The target is a DUF5678 domain-containing protein, with the sequence: MGVMEPKEFWEDAKWGREHYAELQERYKDQWVAIVDKRVVSYGKNLKKVEEEAKKLTKKEHIYTTFVESGAAIY

The starting antibody Fv, numbered sequentially along each chain, is: VH: QVQLVQSGAEVKKPGASVKVSCKAFGYTFTNYLMHWVRQAPGQGLEWVGWIYPLSGNTNYAQKFQGRVTMTRDTSISTAYMELSRLRSDDTAVYYCARSLTIQFYFDIWGQGTMVTVSS VL: DIQMTQSPSSVSASVGDRVTIACRASESIGSFLNWYQQRPGKAPQLLIYAANKLQSGVPSRFSGSGSGTDFTLTINSLQPEDFATYYCQQYQSDQLTFGGGTKLEIK

The predicted pose of the binder on its target:
Amino acid sequence: MGVMEPKEFWEDAKWGREHYAELQERYKDQWVAIVDKRVVSYGKNLKKVEEEAKKLTKKEHIYTTFVESGAAIY
Amino acid sequence: QVQLVQSGAEVKKPGASVKVSCKAFGYTFTNYLMHWVRQAPGQGLEWVGWIYPLSGNTNYAQKFQGRVTMTRDTSISTAYMELSRLRSDDTAVYYCARSLTIQFYFDIWGQGTMVTVSS
Amino acid sequence: DIQMTQSPSSVSASVGDRVTIACRASESIGSFLNWYQQRPGKAPQLLIYAANKLQSGVPSRFSGSGSGTDFTLTINSLQPEDFATYYCQQYQSDQLTFGGGTKLEIK
């Protein structure tokens, strides 16, 4: 049911990875939904984040990931 | 507390299939990717592929495409790797390891499952 | 696929020494490189992620540096428990690959 195309999954993950410092600054300890190289929804509840992203983008399959609050201070 | 526990050692003949399981404890199984990495005796590490338990999405190393199938059962937080048409050079320890869906580093590893393929 | 070449393949050093291990990628991988330690008979353990970020619980004598194609793992003040094999791994490509390993032997 909720299976994304492998290439789309990879590309969304890659974008998130390339922008991870910005994601950690703004969305630490939260889920984010990434569509078309931007964060379209976020929050602590995965299902709500996914539902909001589907509503806003009209996409059936949404890439989501958890933004850990890793050690940003060296 | 966070750990991955794998099924026991297997001995197989060439041409058979093997299915290794990896049960997750202490974290939300569907929030992370599950990778499989193998290591032949005395050799280095070789990535086999990953599954995303939430969606069932998979990505396999090119070398294993067509011979490996990764599945999961989210009701028991368990990932599976099945390797078919086994040959002697598939003899290895098979590890499961988790990563984030965005950062592909393996922070938790299973204990490994020895699979021996011999005639 | 991106080839990861580690050097040296093995190194012998004394407790207290500073040891460096190199990893070279066949093409640029940015900073998407991890380092693992594997003690004999054990599963690998993450040391460094994203080239230079220390995993929680890893002693500060471990550090990583580099970007692009050339990376280094450094162990300052080698301890007896650092006897292990060290692997680098890239995740720039959706075809993840490991280096061949560097075995560290302590005199």

Every structure and binding outcome here comes from computation rather than experiment.

## Round 1: VH N57→Y

In the VH N57→Y variant, the interaction with the target is predicted to be preserved. This CDR-H2 asparagine hydrogen-bonds to the backbone of target M4. Tyrosine bonds to the backbones of M4 and E5 and lies along the target loop from V3 to P6. The pose shifts, and VH T101 gains contact with target F9 and a hydrogen bond to the target's T64 backbone. These extra contacts bring no clear benefit, so the starting design remains the parent.

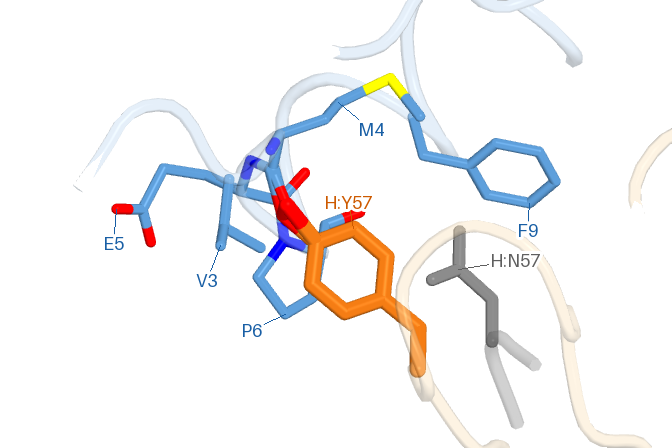
VH N57→Y beside target V3, M4, E5 and P6, with the old side chain gray, the new one orange and target residues blue. In every panel, a dashed line is a polar contact in that particular model; a bond that most other predictions lack is treated as absent in the text.

## Round 2: VL Q92→L

The VL Q92→L change seems to hurt predicted binding. The parent's CDR-L3 glutamine only grazes target W10 and K14, yet with leucine the antibody cannot be placed reliably. A polar side chain may suit this edge better, though such faint contacts do not establish why. Glutamine stays.

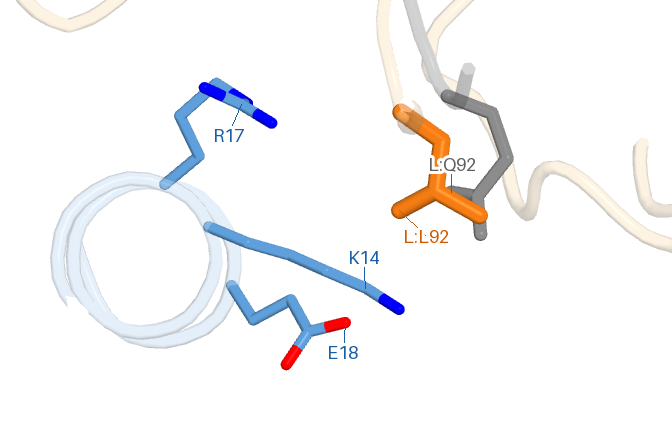
VL Q92→L with target K14, R17 and E18.

## Round 3: VL S93→E

Relative to the parent, VL S93→E is predicted to be neutral for binding the target. Serine and glutamate both just brush target W10 from CDR-L3. The added charge finds no evident partner, and the mutation is dropped.

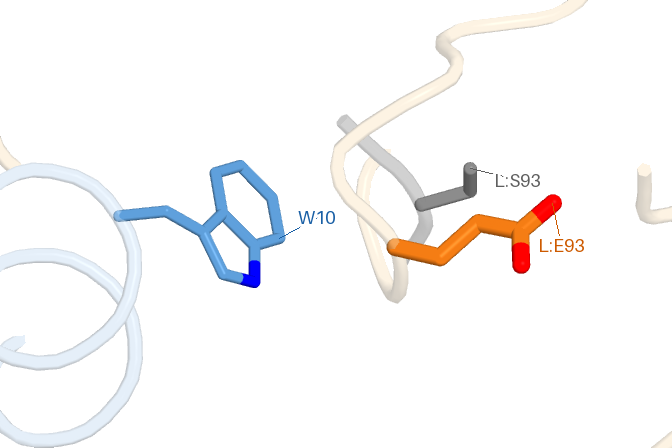
VL S93→E near target W10.

## Round 4: VH L100→T

The VH L100→T variant's affinity for the target is estimated to be higher than the parent's. Leucine in CDR-H3 rests against target E68, whereas threonine hardly reaches it, and neighboring VH T101 now meets target F9. Withdrawing a hydrophobic group from a carboxylate may help, or the smaller residue may let the loop settle differently. The F9 contact alone is a doubtful explanation, since it also appears in round 1 without benefit. This variant becomes the parent.

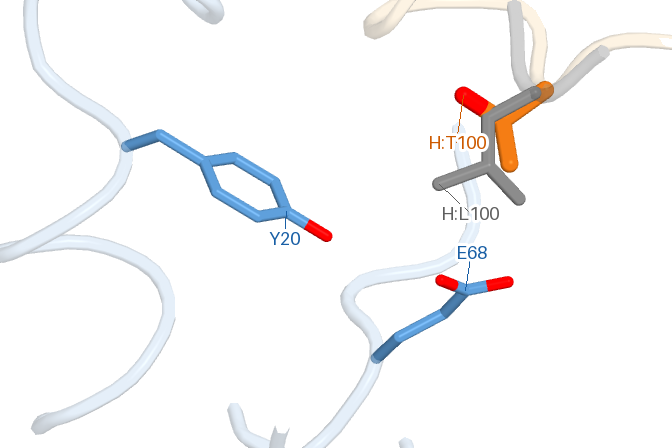
VH L100→T with target Y20 and E68.

## Round 5: VL S56→Y

Upon VL S56→Y, the complex is expected to form about as readily as with the parent. The CDR-L2 serine skims target I73 and Y74, and tyrosine skims A72 and Y74. Even a large ring gains no firm hold on the target's tail, so serine is kept.

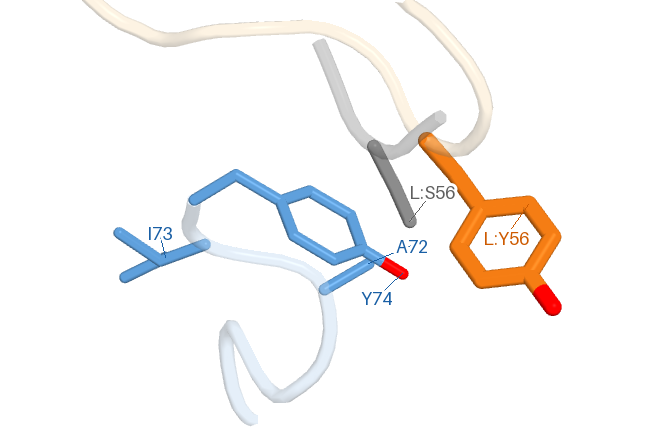
VL S56→Y near target A72, I73 and Y74.

## Round 6: VL F32→Y

Relative to the parent, VL F32→Y seems to leave modelled complex formation unaffected. Either ring in CDR-L1 lies against target R17. This suggests that the aromatic surface supplies the contact and the hydroxyl adds little. The parent keeps phenylalanine.

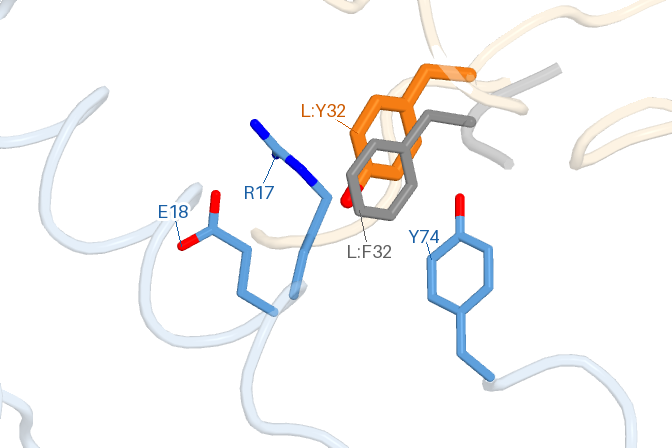
VL F32→Y with target R17, E18 and Y74.

## Round 7: VL Y49→M

In the VL Y49→M variant, the computed interaction with the target holds steady. This framework tyrosine has only glancing contact with target A71. The flexible methionine settles against target Y74, while VH Q103 picks up contact with target R17. The added packing yields no clear advantage, and the mutation is not carried forward.

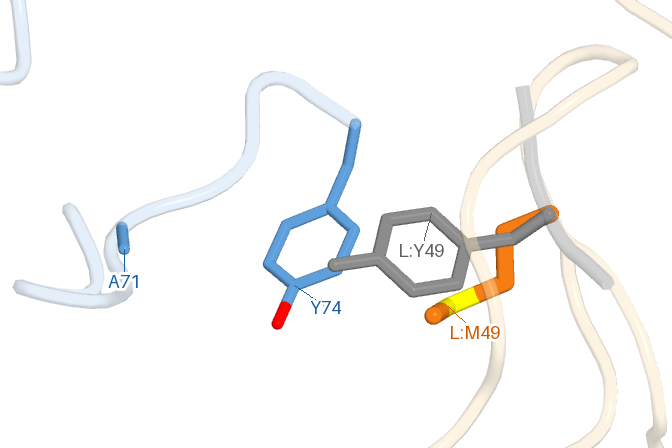
VL Y49→M beside target A71 and Y74.

## Round 8: VH I102→P

The VH I102→P change seems to hurt predicted binding severely. In the parent, this CDR-H3 isoleucine nestles against the target's helical G16, R17 and Y20 and its strand residue T65, and makes a backbone hydrogen bond to R17. With proline, no dependable binding arrangement emerges. Proline lacks an amide hydrogen and restricts the backbone, so it may disrupt both the loop's bonding and its shape. Isoleucine stays.

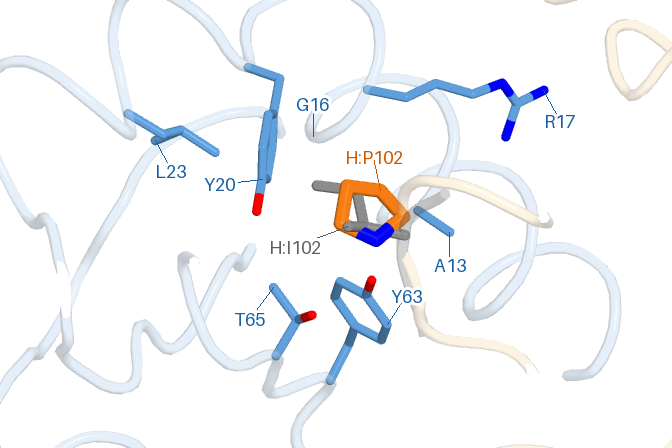
VH I102→P among target G16, R17, Y20 and T65.

## Round 9: VH T101→I

Relative to the parent, VH T101→I is predicted to be highly detrimental to binding. The CDR-H3 threonine touches target F9 and hydrogen-bonds to target T65 and the backbone of T64, while its own backbone bonds to target Y63. The isoleucine variant gives no trustworthy model of the complex. Isoleucine is similarly branched but larger and has no hydroxyl, so it probably crowds the site and leaves polar partners unsatisfied. Threonine is retained.

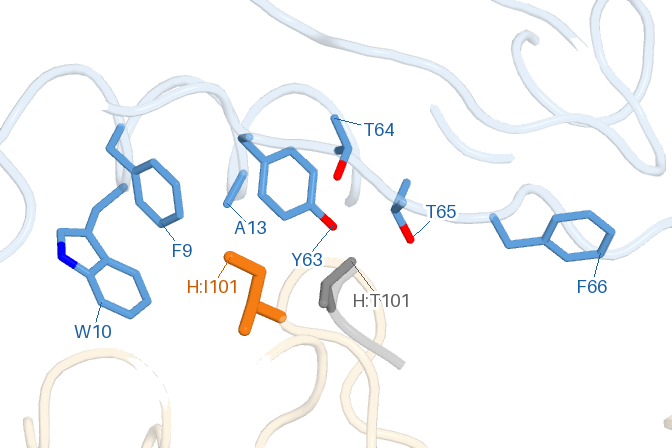
VH T101→I with target F9, Y63, T64 and T65.

## Round 10: VH I102→V

The VH I102→V variant's affinity is estimated to be close to the parent's. Valine still fits against target G16, R17 and Y20, but loses the T65 contact and the backbone hydrogen bond to R17. Those losses appear tolerable, which points to loop shape as the likelier problem with proline. The parent is unchanged.

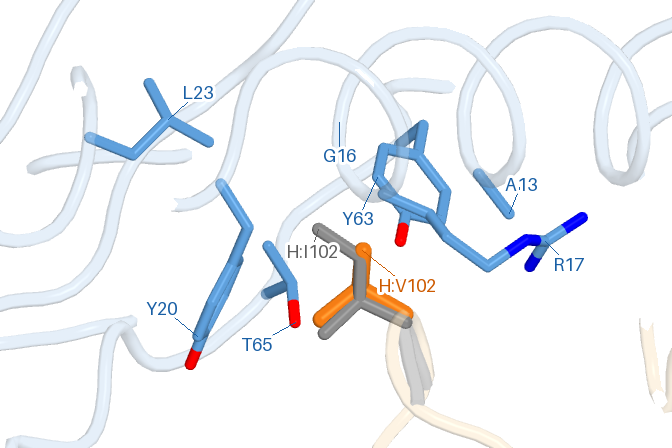
VH I102→V among target G16, R17, Y20 and T65.

## Round 11: VH L54→Y

Upon VH L54→Y, the complex is predicted to form more readily. Although this CDR-H2 leucine contacts target L46 in the starting design, it has no consistent partner in the parent. Tyrosine lies against L46 and E50 on a target helix and hydrogen-bonds to E50. A long ring tipped with a hydroxyl plausibly suits a patch that is part hydrophobic and part acidic. The mutation joins VH T100 in the new parent.

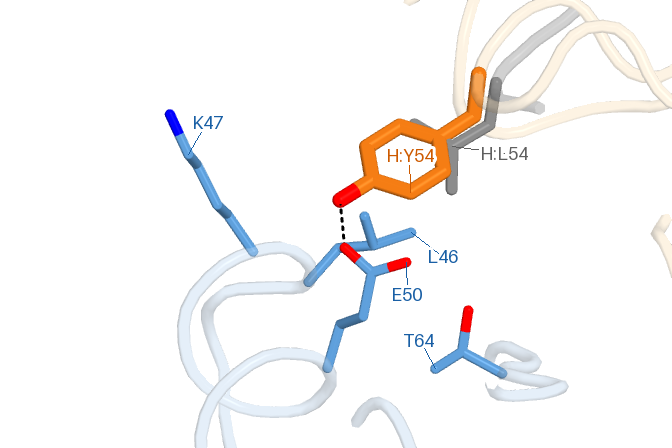
VH L54→Y beside target L46, K47 and E50.

## Round 12: VL D94→E

Relative to the parent, VL D94→E seems to leave predicted complex formation much the same. The CDR-L3 aspartate forms a salt bridge with target K7 and leans on target W10. The longer glutamate keeps only the W10 contact, suggesting that the bridge contributes little overall. Aspartate remains.

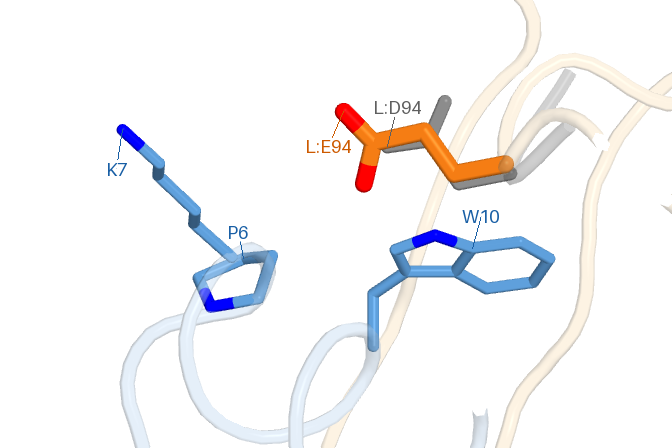
VL D94→E with target P6, K7 and W10.

## Round 13: VH G56→A

In the VH G56→A variant, the interaction with the target is expected to be preserved. Both residues sit just within reach of target V3. CDR-H2 apparently accommodates the added methyl without gaining useful packing, and glycine is kept.

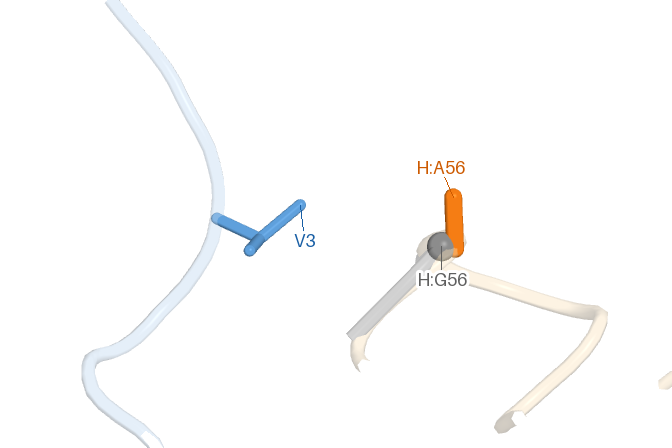
VH G56→A near target V3.

## Round 14: VH N57→L

The VH N57→L change seems to help predicted binding. In this parent, asparagine touches target V3 and hydrogen-bonds to the target's M4 backbone. Leucine gives up that bond and tucks against target V3, P6 and F9, all nonpolar. Tyrosine in round 1 also covers V3 and P6, but shifts the pose and does not itself engage F9. A compact hydrophobic side chain may therefore fit better, although the two mutations are made in different parents. Leucine is carried forward.

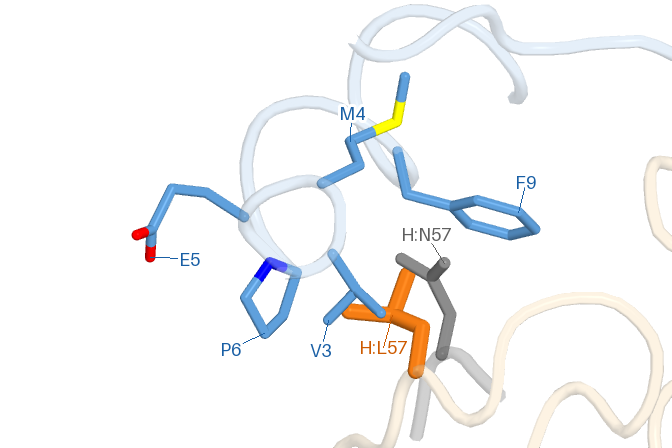
VH N57→L with target V3, M4, P6 and F9.

## Round 15: VL Q55→F

Relative to the parent, VL Q55→F is likely neutral for modelled binding. Neither glutamine nor phenylalanine makes lasting contact with the target from this CDR-L2 position, so the ring appears to have nothing to grip. Glutamine stays.

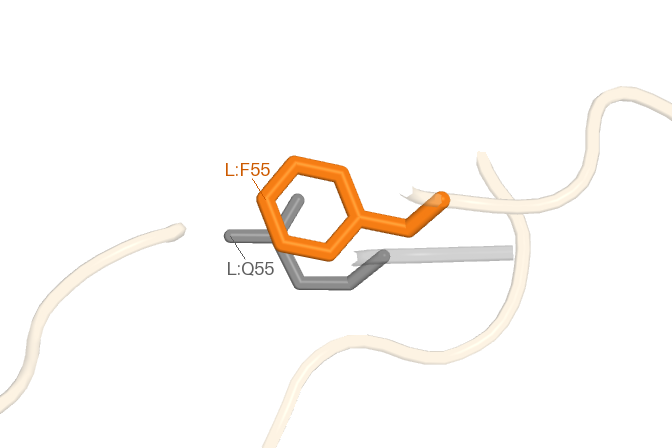
VL Q55→F, with no target residue close enough to draw.

## Round 16: VL L96→M

The VL L96→M variant's affinity is estimated to be near the parent's. Both hydrophobic side chains make only marginal contact with target W10 from CDR-L3, and methionine's flexibility brings no closer fit. The parent keeps leucine.

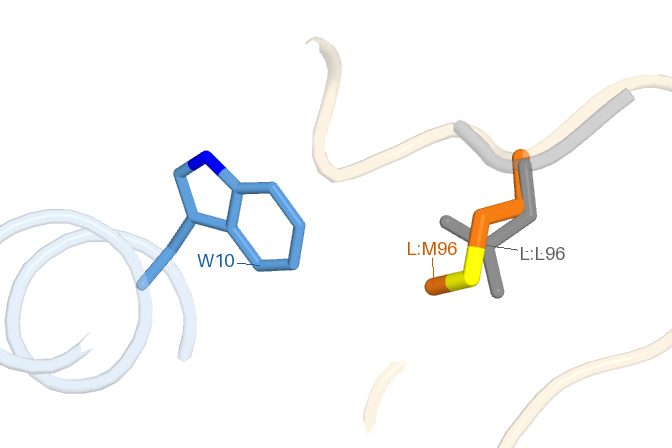
VL L96→M near target W10.

## The resulting antibody

The best design combines VH L54→Y, N57→L and L100→T with an unchanged VL. Its interface is confidently modelled, and it is predicted to bind far better than the starting antibody.

Its sequence is: VH: QVQLVQSGAEVKKPGASVKVSCKAFGYTFTNYLMHWVRQAPGQGLEWVGWIYPYSGLTNYAQKFQGRVTMTRDTSISTAYMELSRLRSDDTAVYYCARSTTIQFYFDIWGQGTMVTVSS VL: DIQMTQSPSSVSASVGDRVTIACRASESIGSFLNWYQQRPGKAPQLLIYAANKLQSGVPSRFSGSGSGTDFTLTINSLQPEDFATYYCQQYQSDQLTFGGGTKLEIK

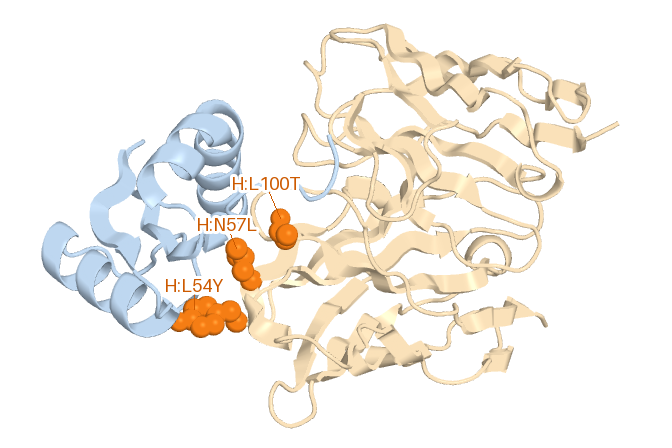
The final complex, with the target pale blue, the antibody pale orange and the side chains of VH Y54, L57 and T100 as orange spheres.

The predictions favor an interface centered on CDR-H3, with a small hydroxyl-bearing threonine at VH 101 beside target Y63 to T65, and isoleucine or valine at VH 102 against target G16, R17 and Y20. Aromatic residues surround this core: VH W50 and Y52 meet target F9, VH F104 meets target W10, and VL F32 and Y91 meet target R17. Of these, only VL F32 is varied, and tyrosine serves about as well.

Around the core, the predictions favor tyrosine at VH 54 for target L46 and E50, leucine at VH 57 for target V3, P6 and F9, and threonine over leucine at VH 100 near target E68. They argue strongly against isoleucine at VH 101 and proline at VH 102, and also against leucine at VL 92. Larger side chains along the VL fringe bring no predicted gain, and extra contacts alone do not guarantee one.